Mutating a nanobody against a bacterial Smr domain

A tryptophan sits on a helix of the target, a bacterial Smr domain-containing protein, with a strand and nearby loops completing the site. The binder is a nanobody, whose binding loops are called CDR1, CDR2 and CDR3.

Target: MVKIKRETYTLEMQDVKTETRLDLHEKRVHEVEELLSKFIDRAIINDLERLVVIHGKGSGRVQREVWRYLESNPAVSSYEFAGTREGSYGATVVILK

Starting nanobody: DVQLVESGGGSVQAGGSLRLSCAASGKTLLGLLVGWFRQAPGKEREGVAAGNFFIDKLYYADSVKGRFTVSLDNAENTVYLQMNSLKPEDTALYYCAAARPGRGDPLSPERYDYWGQGTQVTVSS

In silico complex, binder last:
């Protein structure tokens, strides 16, 4: 019990502290809102200002769903496709307030 | 940076139509919020129409709804404003503008970072 709790806390803290990137490229459209909202909520708690959301290029369905969510989230100041070093049109840079 | 060049302005009789163009270089407009603004003499610049075309979200001022349509030709990196049923009160200098999508009123001039030089539209009675 204690060992399991300690291991769980360690993984959760590491995930929260180190995540400025969210990888959605293998996710489906209906998963985007939940995953992205939790990611942004954690980023706010950790005072992060700049995030990268990786969604791939594919059919564009995940890309569009990511952008719809970002457009509706009041914590998002701006967003744009990433530069060449961060995934280009396969990723989106998000700036929080 | 993005450079914006408007064209297609001119004089037309009330009830007529015009199509304005805004050609861009530097960045693809598909990934931006693009807006049309107008300013008549003695008045403040006001938002007319805007679009986040990647998510198909369009915005129109109440005064132009049903008469004006904003659209994007991604292959030409050009945004259009189709203006139908023109009225004398539509007379103004029309501007194209662009910004990163995000927070703020899409029809507020303060939201936008890049501006064209404008094209004159004159609607006579």
């Amino acid at each position: 019990m204690v060992k399991i709790k300690r291991e769980t806390y360690t993984l959760e803290m590491q995930d929260v502290k180190t995540e400025t990137r969210l990888d959605l490229h293998e996710k489906r459209v209906h998963e985007v809102e939940e995953l992205l909202s939790k990611f942004i909520d954690r980023a706010i708690i950790n005072d992060l200002e700049r995030l990268v959301v990786i969604h791939g290029k594919g059919s564009g369905r995940v890309q569009r769903e990511v952008w719809r969510y970002l457009e509706s989230n009041p914590a998002v100041s701006s967003y744009e496709f990433a530069g060449t070093r961060e995934g280009s049109y396969g990723a989106t840079v998000v700036i929080l307030k | 940076d993005v450079q914006l060049v408007e064209s297609g302005g001119g004089s037309v009789q009330a009830g007529g139509s015009l199509r304005l163009s805004c050609a861009a270089s530097g960045k693809t407009l598909l990934g931006l919020l693009v807006g049309w603004f107008r300013q008549a003499p003695g008045k403040e610049r006001e938002g007319v129409a805007a679009g986040n075309f990647f998510i198909d979200k369009l915005y129109y001022a109440d005064s132009v709804k049903g008469r004006f349509t904003v659209s994007l030709d991604n292959a030409e990196n050009t945004v259009y404003l189709q203006m139908n049923s023109l009225k004398p009160e539509d007379t103004a200098l029309y501007y194209c503008a662009a910004a990163r999508p995000g927070r703020g009123d899409p029809l507020s001039p303060e939201r936008y970072d890049y501006w064209g030089q404008g094209t004159q539209v004159t609607v006579s009675s």

Numbering runs sequentially along each chain, not by an antibody scheme. Every structure and outcome here is a computed prediction, and none is a laboratory measurement. Mutated residues always belong to the binder, and the partners they touch belong to the target. Each candidate is built from and compared with the current lead, initially the starting nanobody.

1. Leu30Ser + Pro101Ala changes a CDR1 leucine with no steady contact and a CDR3 proline that rests against Trp67 and Tyr79, hydrogen-bonding backbone to backbone with the latter. Under this pair, predicted affinity moves sharply downward. The binder cannot be placed reliably, and neither mutation can be blamed alone.

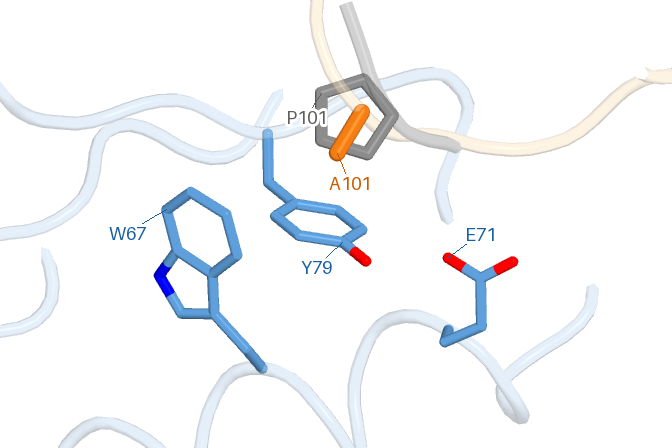
Pro101Ala near target Trp67, Glu71 and Tyr79, with the old side chain gray, the new one orange and target residues blue. In every panel, a dashed line is a polar contact in that particular model; the text counts only contacts that most of the models share.

2. Thr28Ile + Ile55Glu + Arg103Asp alters all three loops. Thr28 touches Tyr89, Ile55 lies against Trp67, Arg68 and Glu71, and Arg103 hydrogen-bonds to the backbone of Pro74 and Ser77. In the model, the binder appears far worse at binding. Its position becomes uncertain, perhaps partly because Glu55 would bring negative charge beside the target's Glu71.

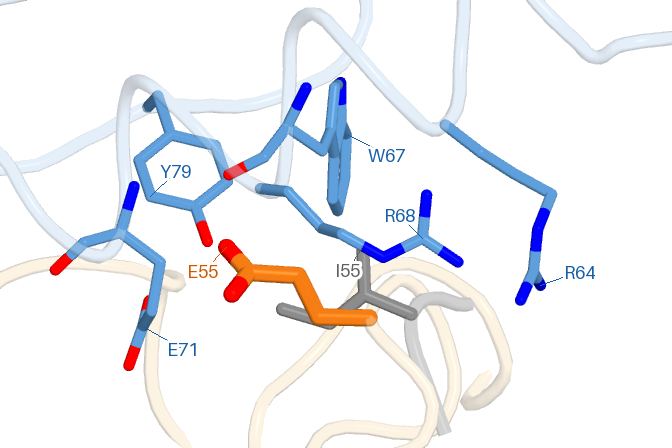
Ile55Glu laid onto the earlier pose, near target Arg64, Trp67, Arg68 and Glu71.

3. Leu33Ile + Pro101Gly + Arg111Leu replaces the proline on Trp67 and Tyr79, plus two residues without steady contacts. The complex is expected to form much less readily. Gly101 only grazes the target, while the binder's Tyr59 and Arg103 lose their original hydrogen bonds, though Arg103 finds Glu71's backbone. A more flexible CDR3 may be responsible.

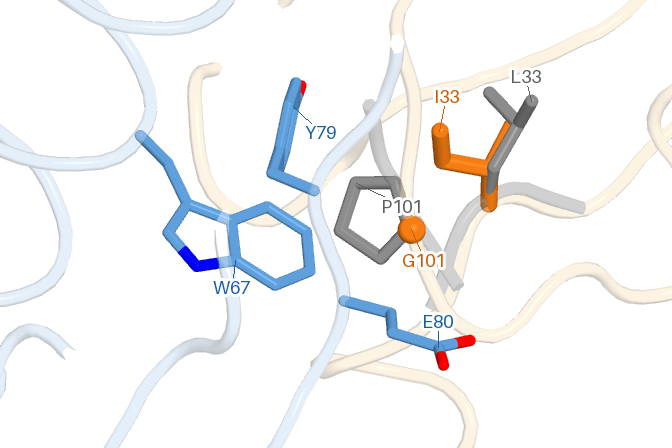
Pro101Gly and Leu33Ile, old binder laid onto the new pose, with target Trp67, Tyr79 and Glu80.

4. Gly102Ser adds a side chain where CDR3 skims Glu71 and the strand from Ser77 to Tyr79. With it in place, the modelled binder plausibly binds much worse. No dependable arrangement emerges. Glycine can adopt backbone angles that other residues resist, and this loop may need them.

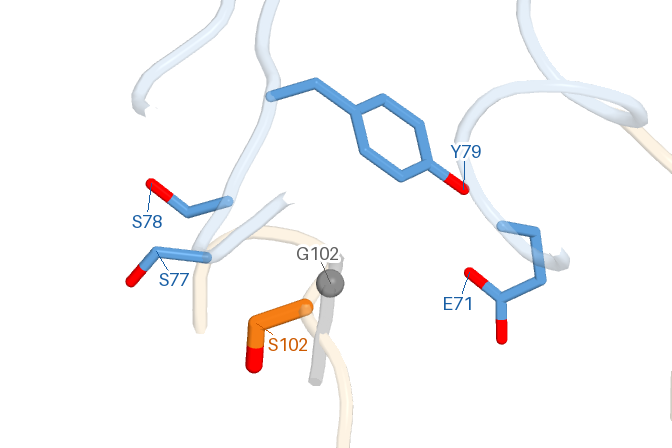
Gly102Ser beside target Glu71, Ser77, Ser78 and Tyr79.

5. Asp56Trp replaces a CDR2 aspartate that forms a salt bridge with Arg64. Computed affinity falls steeply, and the model cannot settle on a complex. Either the lost charge pairing or the bulky ring could explain this.

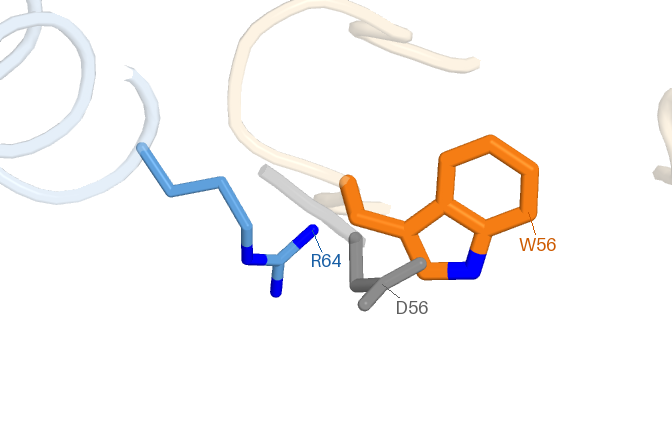
Asp56Trp laid onto the earlier pose, with target Arg64.

6. Phe54Asn exchanges a CDR2 ring nestled among Gln63, Arg64, Trp67 and Phe81 for a small amide. In the model, this leaves the binder better at binding, and it becomes the current lead. Asn54 still touches Trp67 and hydrogen-bonds to Gln63, which may repay the lost ring contacts in this setting.

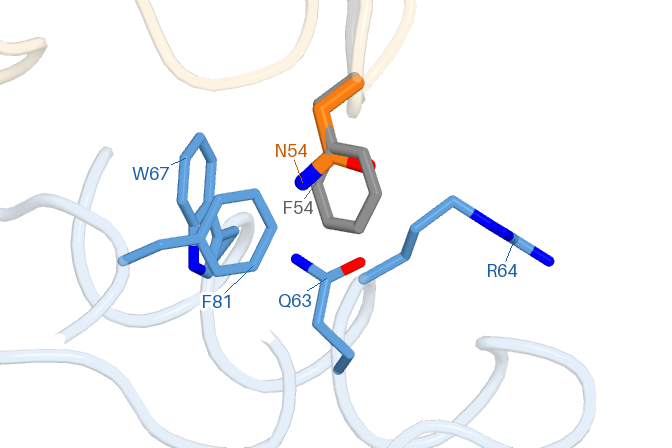
Phe54Asn among target Gln63, Arg64, Trp67 and Phe81.

7. Asn52Ile + Pro101Lys changes two partners of Tyr79: a CDR2 asparagine that hydrogen-bonds to it and the proline resting on it. The complex is predicted to form far less readily, and its geometry is unresolved. Isoleucine's side chain cannot hydrogen-bond, and lysine's charge may sit poorly between aromatic rings.

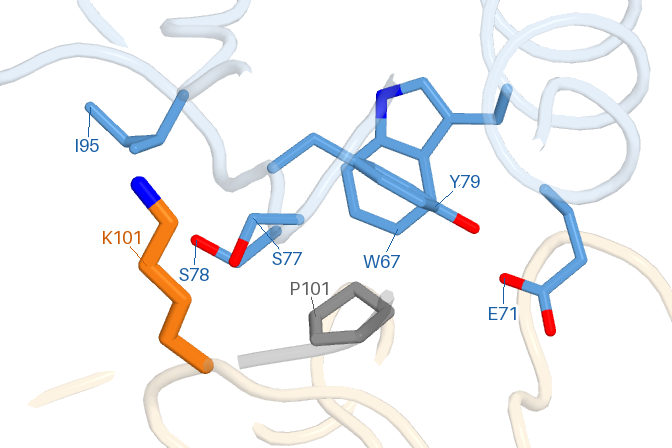
Pro101Lys laid onto the earlier pose, near target Trp67, Glu71 and Tyr79.

8. Pro101Leu + Gly102Arg replaces both the proline on Trp67 and Tyr79 and the glycine skimming the strand. Modelled binding is plausibly much worse. Leu101 keeps proline's contacts and Arg102 reaches Ser78, but the binder's Lys27 loses a salt bridge with Glu80. Arg100 and Arg103 also rearrange their contacts, suggesting a reshaped loop.

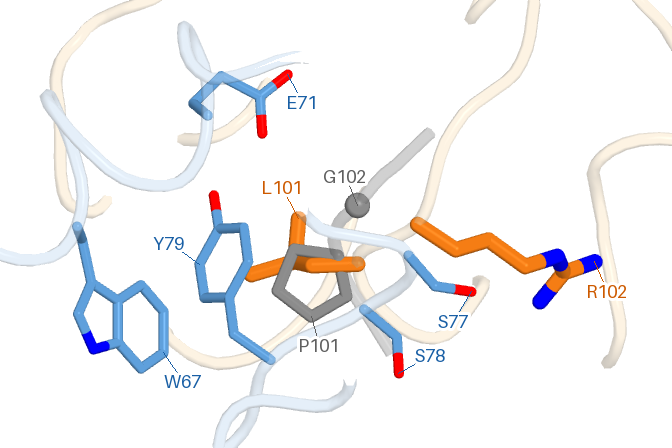
Pro101Leu and Gly102Arg near target Trp67, Ser78 and Tyr79.

9. Asn52Tyr + Tyr59Phe + Pro101Leu alters the same two partners of Tyr79, plus a CDR2 tyrosine that only brushes Glu71 in the current lead. Predicted affinity drops heavily. The binder docks differently, with Tyr52 on Ile45 and Leu101 on Asp41 and Ile44. Losing both grips on Tyr79 may leave it unanchored.

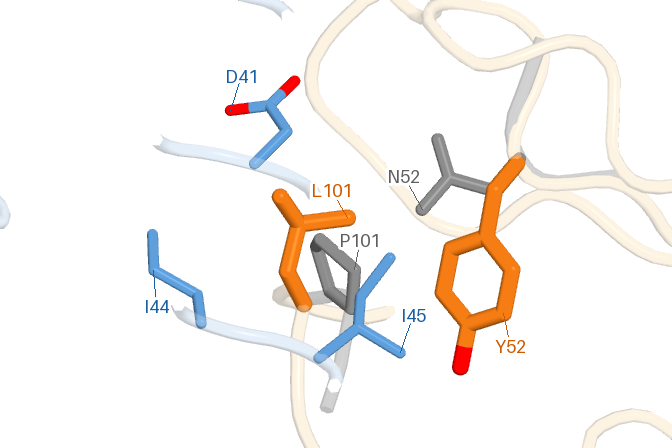
Pro101Leu and Asn52Tyr, old binder laid onto the new pose, with target Asp41, Ile44 and Ile45.

10. Asn54Arg + Tyr59His + Pro101Phe changes the asparagine bonded to Gln63, the tyrosine near Glu71 and the proline on Trp67 and Tyr79. The model makes this a far poorer binder. Yet Arg54 keeps the Gln63 bond and adds one to Gly60's backbone, while Phe101 preserves proline's contacts. His59 lacks a steady partner and the binder's Arg103 eases away from Ser77, but these small losses hardly explain the result.

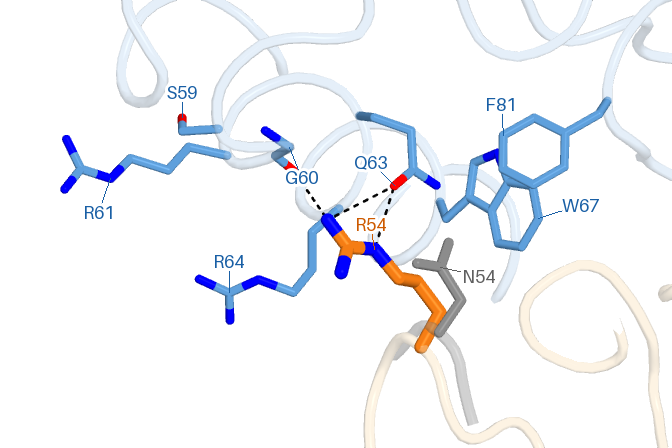
Asn54Arg near target Gly60, Gln63, Arg64 and Trp67.

11. Pro101Gly, by itself, removes the ring lying against Trp67 and Tyr79. The complex is expected to form much less readily. The backbone bond to Tyr79 survives, but the ring's contacts vanish and the binder's Arg100 loses its salt bridge with Glu80. Since larger residues can keep those ring contacts and still appear in much weaker predicted binders, proline probably also matters for fixing the loop's shape.

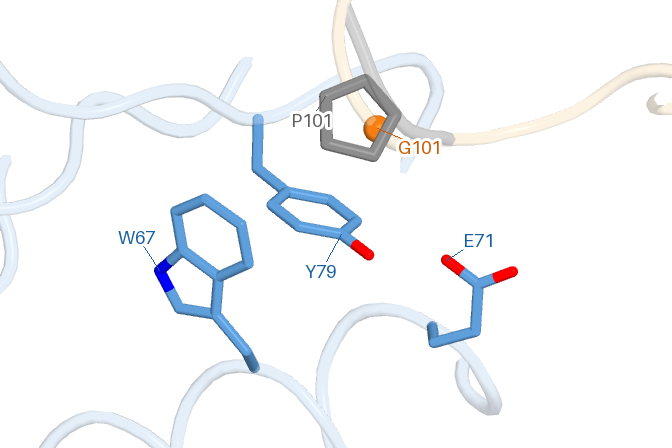
Pro101Gly with target Trp67, Glu71 and Tyr79.

12. Lys27Arg + Arg100Asn + Pro101Leu changes both residues salt-bridged to Glu80, along with the proline on Trp67 and Tyr79. Binding, as modelled, is plausibly far worse. Arg27 keeps its bridge and Leu101 keeps proline's contacts, but Asn100 scarcely reaches Glu80. That loss, a looser loop, or both could be the cause.

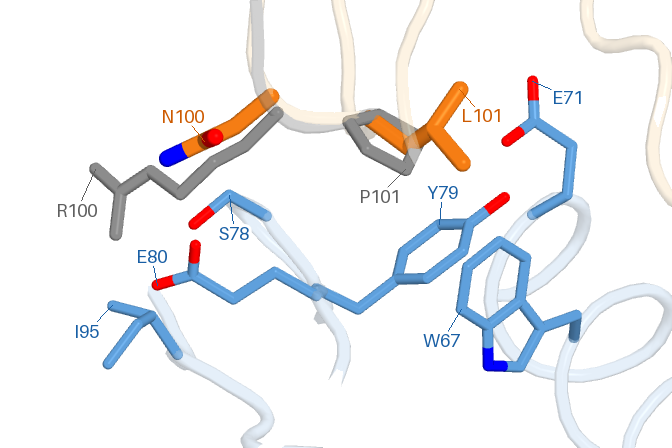
Pro101Leu and Arg100Asn near target Trp67, Tyr79 and Glu80.

13. Leu30Phe + Asn54Phe + Gly102Leu enlarges a leucine grazing Trp67, the asparagine bonded to Gln63 and the glycine beside the strand. Computed affinity moves far downward, with no trustworthy placement. Candidate 4 makes the lost glycine a suspect, although nothing is isolated here.

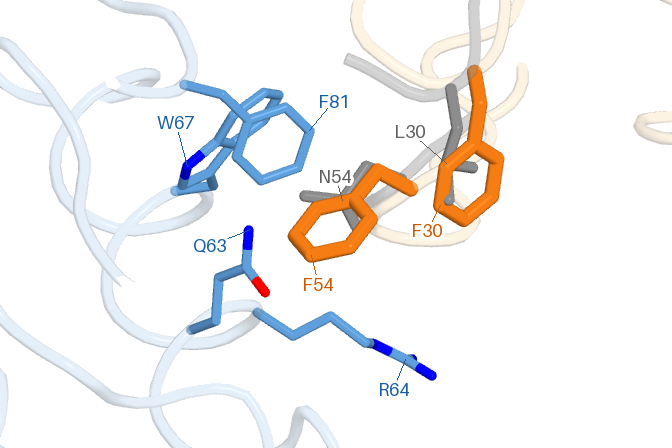
Asn54Phe and Leu30Phe with target Gln63, Arg64, Trp67 and Phe81.

14. Thr28Ile + Gly31Trp + Gly102Ser changes the threonine on Tyr89, a CDR1 glycine lightly touching Trp67 and Phe81, and the glycine beside the strand. The modelled binder appears much worse at binding, and its orientation is uncertain. Gly102Ser did as much alone, so little is learned about the CDR1 mutations.

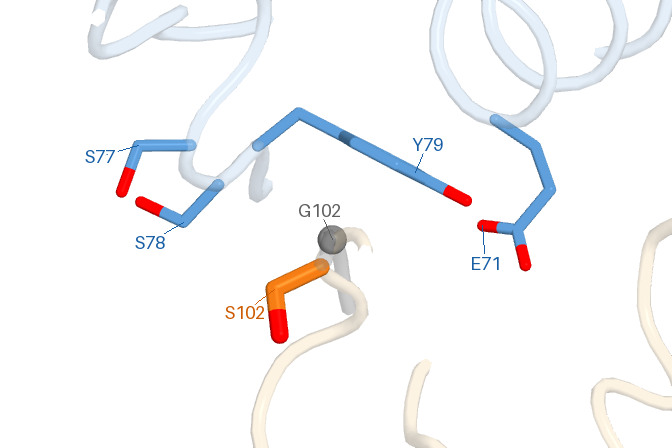
Gly102Ser near target Glu71, Ser77, Ser78 and Tyr79.

15. Tyr59Trp + Arg100Leu replaces the tyrosine brushing Glu71 and the arginine that lies along Glu80 and salt-bridges to it. The complex is predicted to form more readily, so both mutations join the current lead. Leu100 covers Ser78 and Glu80, Trp59 still only brushes Glu71, and the binder's Thr28 leaves Tyr89. Nonpolar contact along the strand may substitute for the salt bridge, though neither mutation is tested alone.

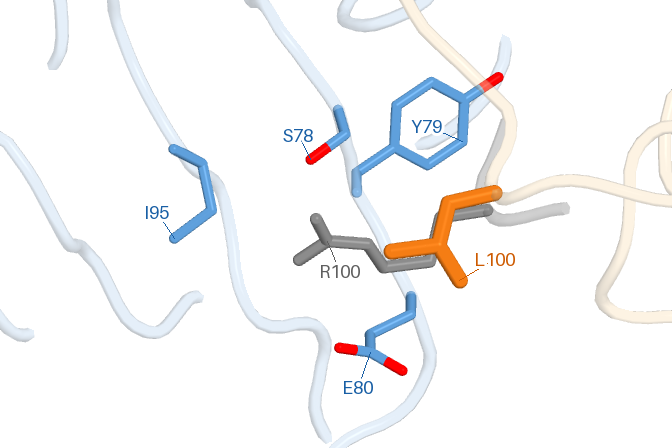
Arg100Leu beside target Ser78, Tyr79 and Glu80.

16. Leu30Phe + Lys57Gln + Pro101Arg changes a leucine grazing Trp67, a CDR2 lysine grazing Glu71 and the proline on Trp67 and Tyr79. Predicted binding is plausibly much worse. The binder shifts to another pose, where Arg101 salt-bridges to Asp41 and Gln57 meets Ile45. These contacts apparently cannot replace the original grip.

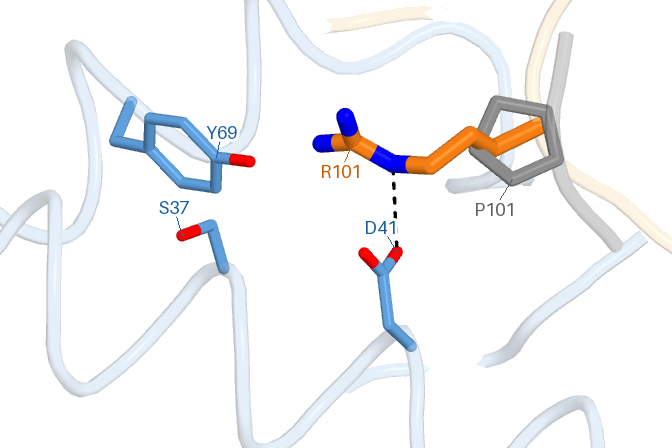
Pro101Arg, old binder laid onto the new pose, with target Ser37, Asp41 and Tyr69.

17. Gly31Phe + Asn54Phe + Arg103Phe replaces the glycine near Trp67 and Phe81, the asparagine bonded to Gln63 and the arginine bonded to the backbone of Pro74 and Ser77. Predicted affinity moves upward, and all three are kept. Phe31 meets Trp67, Phe81 and Tyr89, and Phe54 regains its original contacts. Phe103 lies on Ser72, Asn73 and Pro74 and pairs backbones with Val76, while the binder's Pro101 leaves Trp67. Broader aromatic coverage may explain the gain, but the credit cannot be divided.

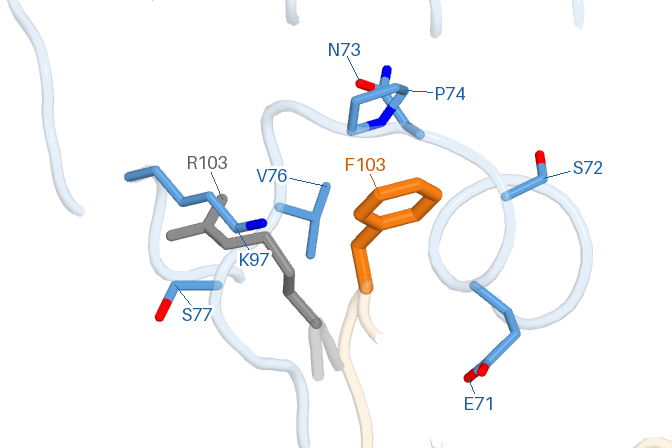
Arg103Phe near target Ser72, Asn73, Pro74 and Val76.

Candidate 17 is the best design overall, with a confidently modelled interface and far better predicted binding than the start. Its net mutations are Gly31Phe + Tyr59Trp + Arg100Leu + Arg103Phe, since position 54 has returned to phenylalanine.

Final nanobody: DVQLVESGGGSVQAGGSLRLSCAASGKTLLFLLVGWFRQAPGKEREGVAAGNFFIDKLWYADSVKGRFTVSLDNAENTVYLQMNSLKPEDTALYYCAAALPGFGDPLSPERYDYWGQGTQVTVSS

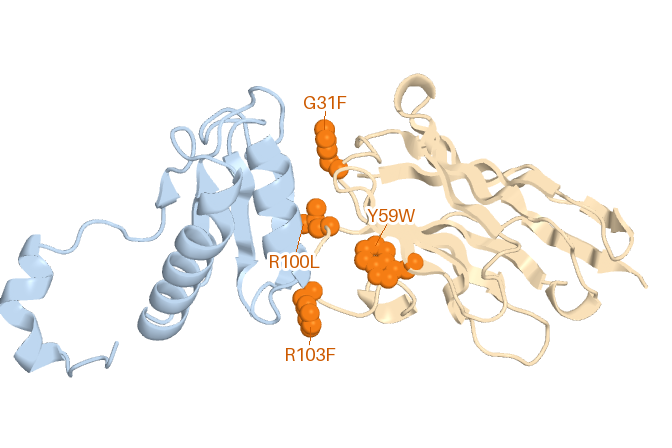
The whole final complex, with the target pale blue, the binder pale orange and side chains that differ from the start as orange spheres.

The predictions favor a binder that covers the target's helix around Trp67 and pairs backbones with the neighboring strand. Around Trp67 and Phe81, the best design uses aromatic rings at binder positions 31 and 54 and nonpolar Ile55, although Asn54 does better than phenylalanine in the starting background. The binder's Asn52 supplies hydrogen bonds to Glu71 and Tyr79, and its Trp59 rests against Glu71. In CDR3, the favored pattern is leucine at 100 over Ser78 and Glu80, proline at 101 against Tyr79, glycine at 102, and phenylalanine at 103 against the turn around Pro74.

Above all, the predictions argue against replacing the binder's Pro101 or Gly102, as every candidate that does so fares far worse. They also disfavor tryptophan in place of Asp56 and, on weaker evidence from combined mutations, an acid at 55 or the loss of Asn52.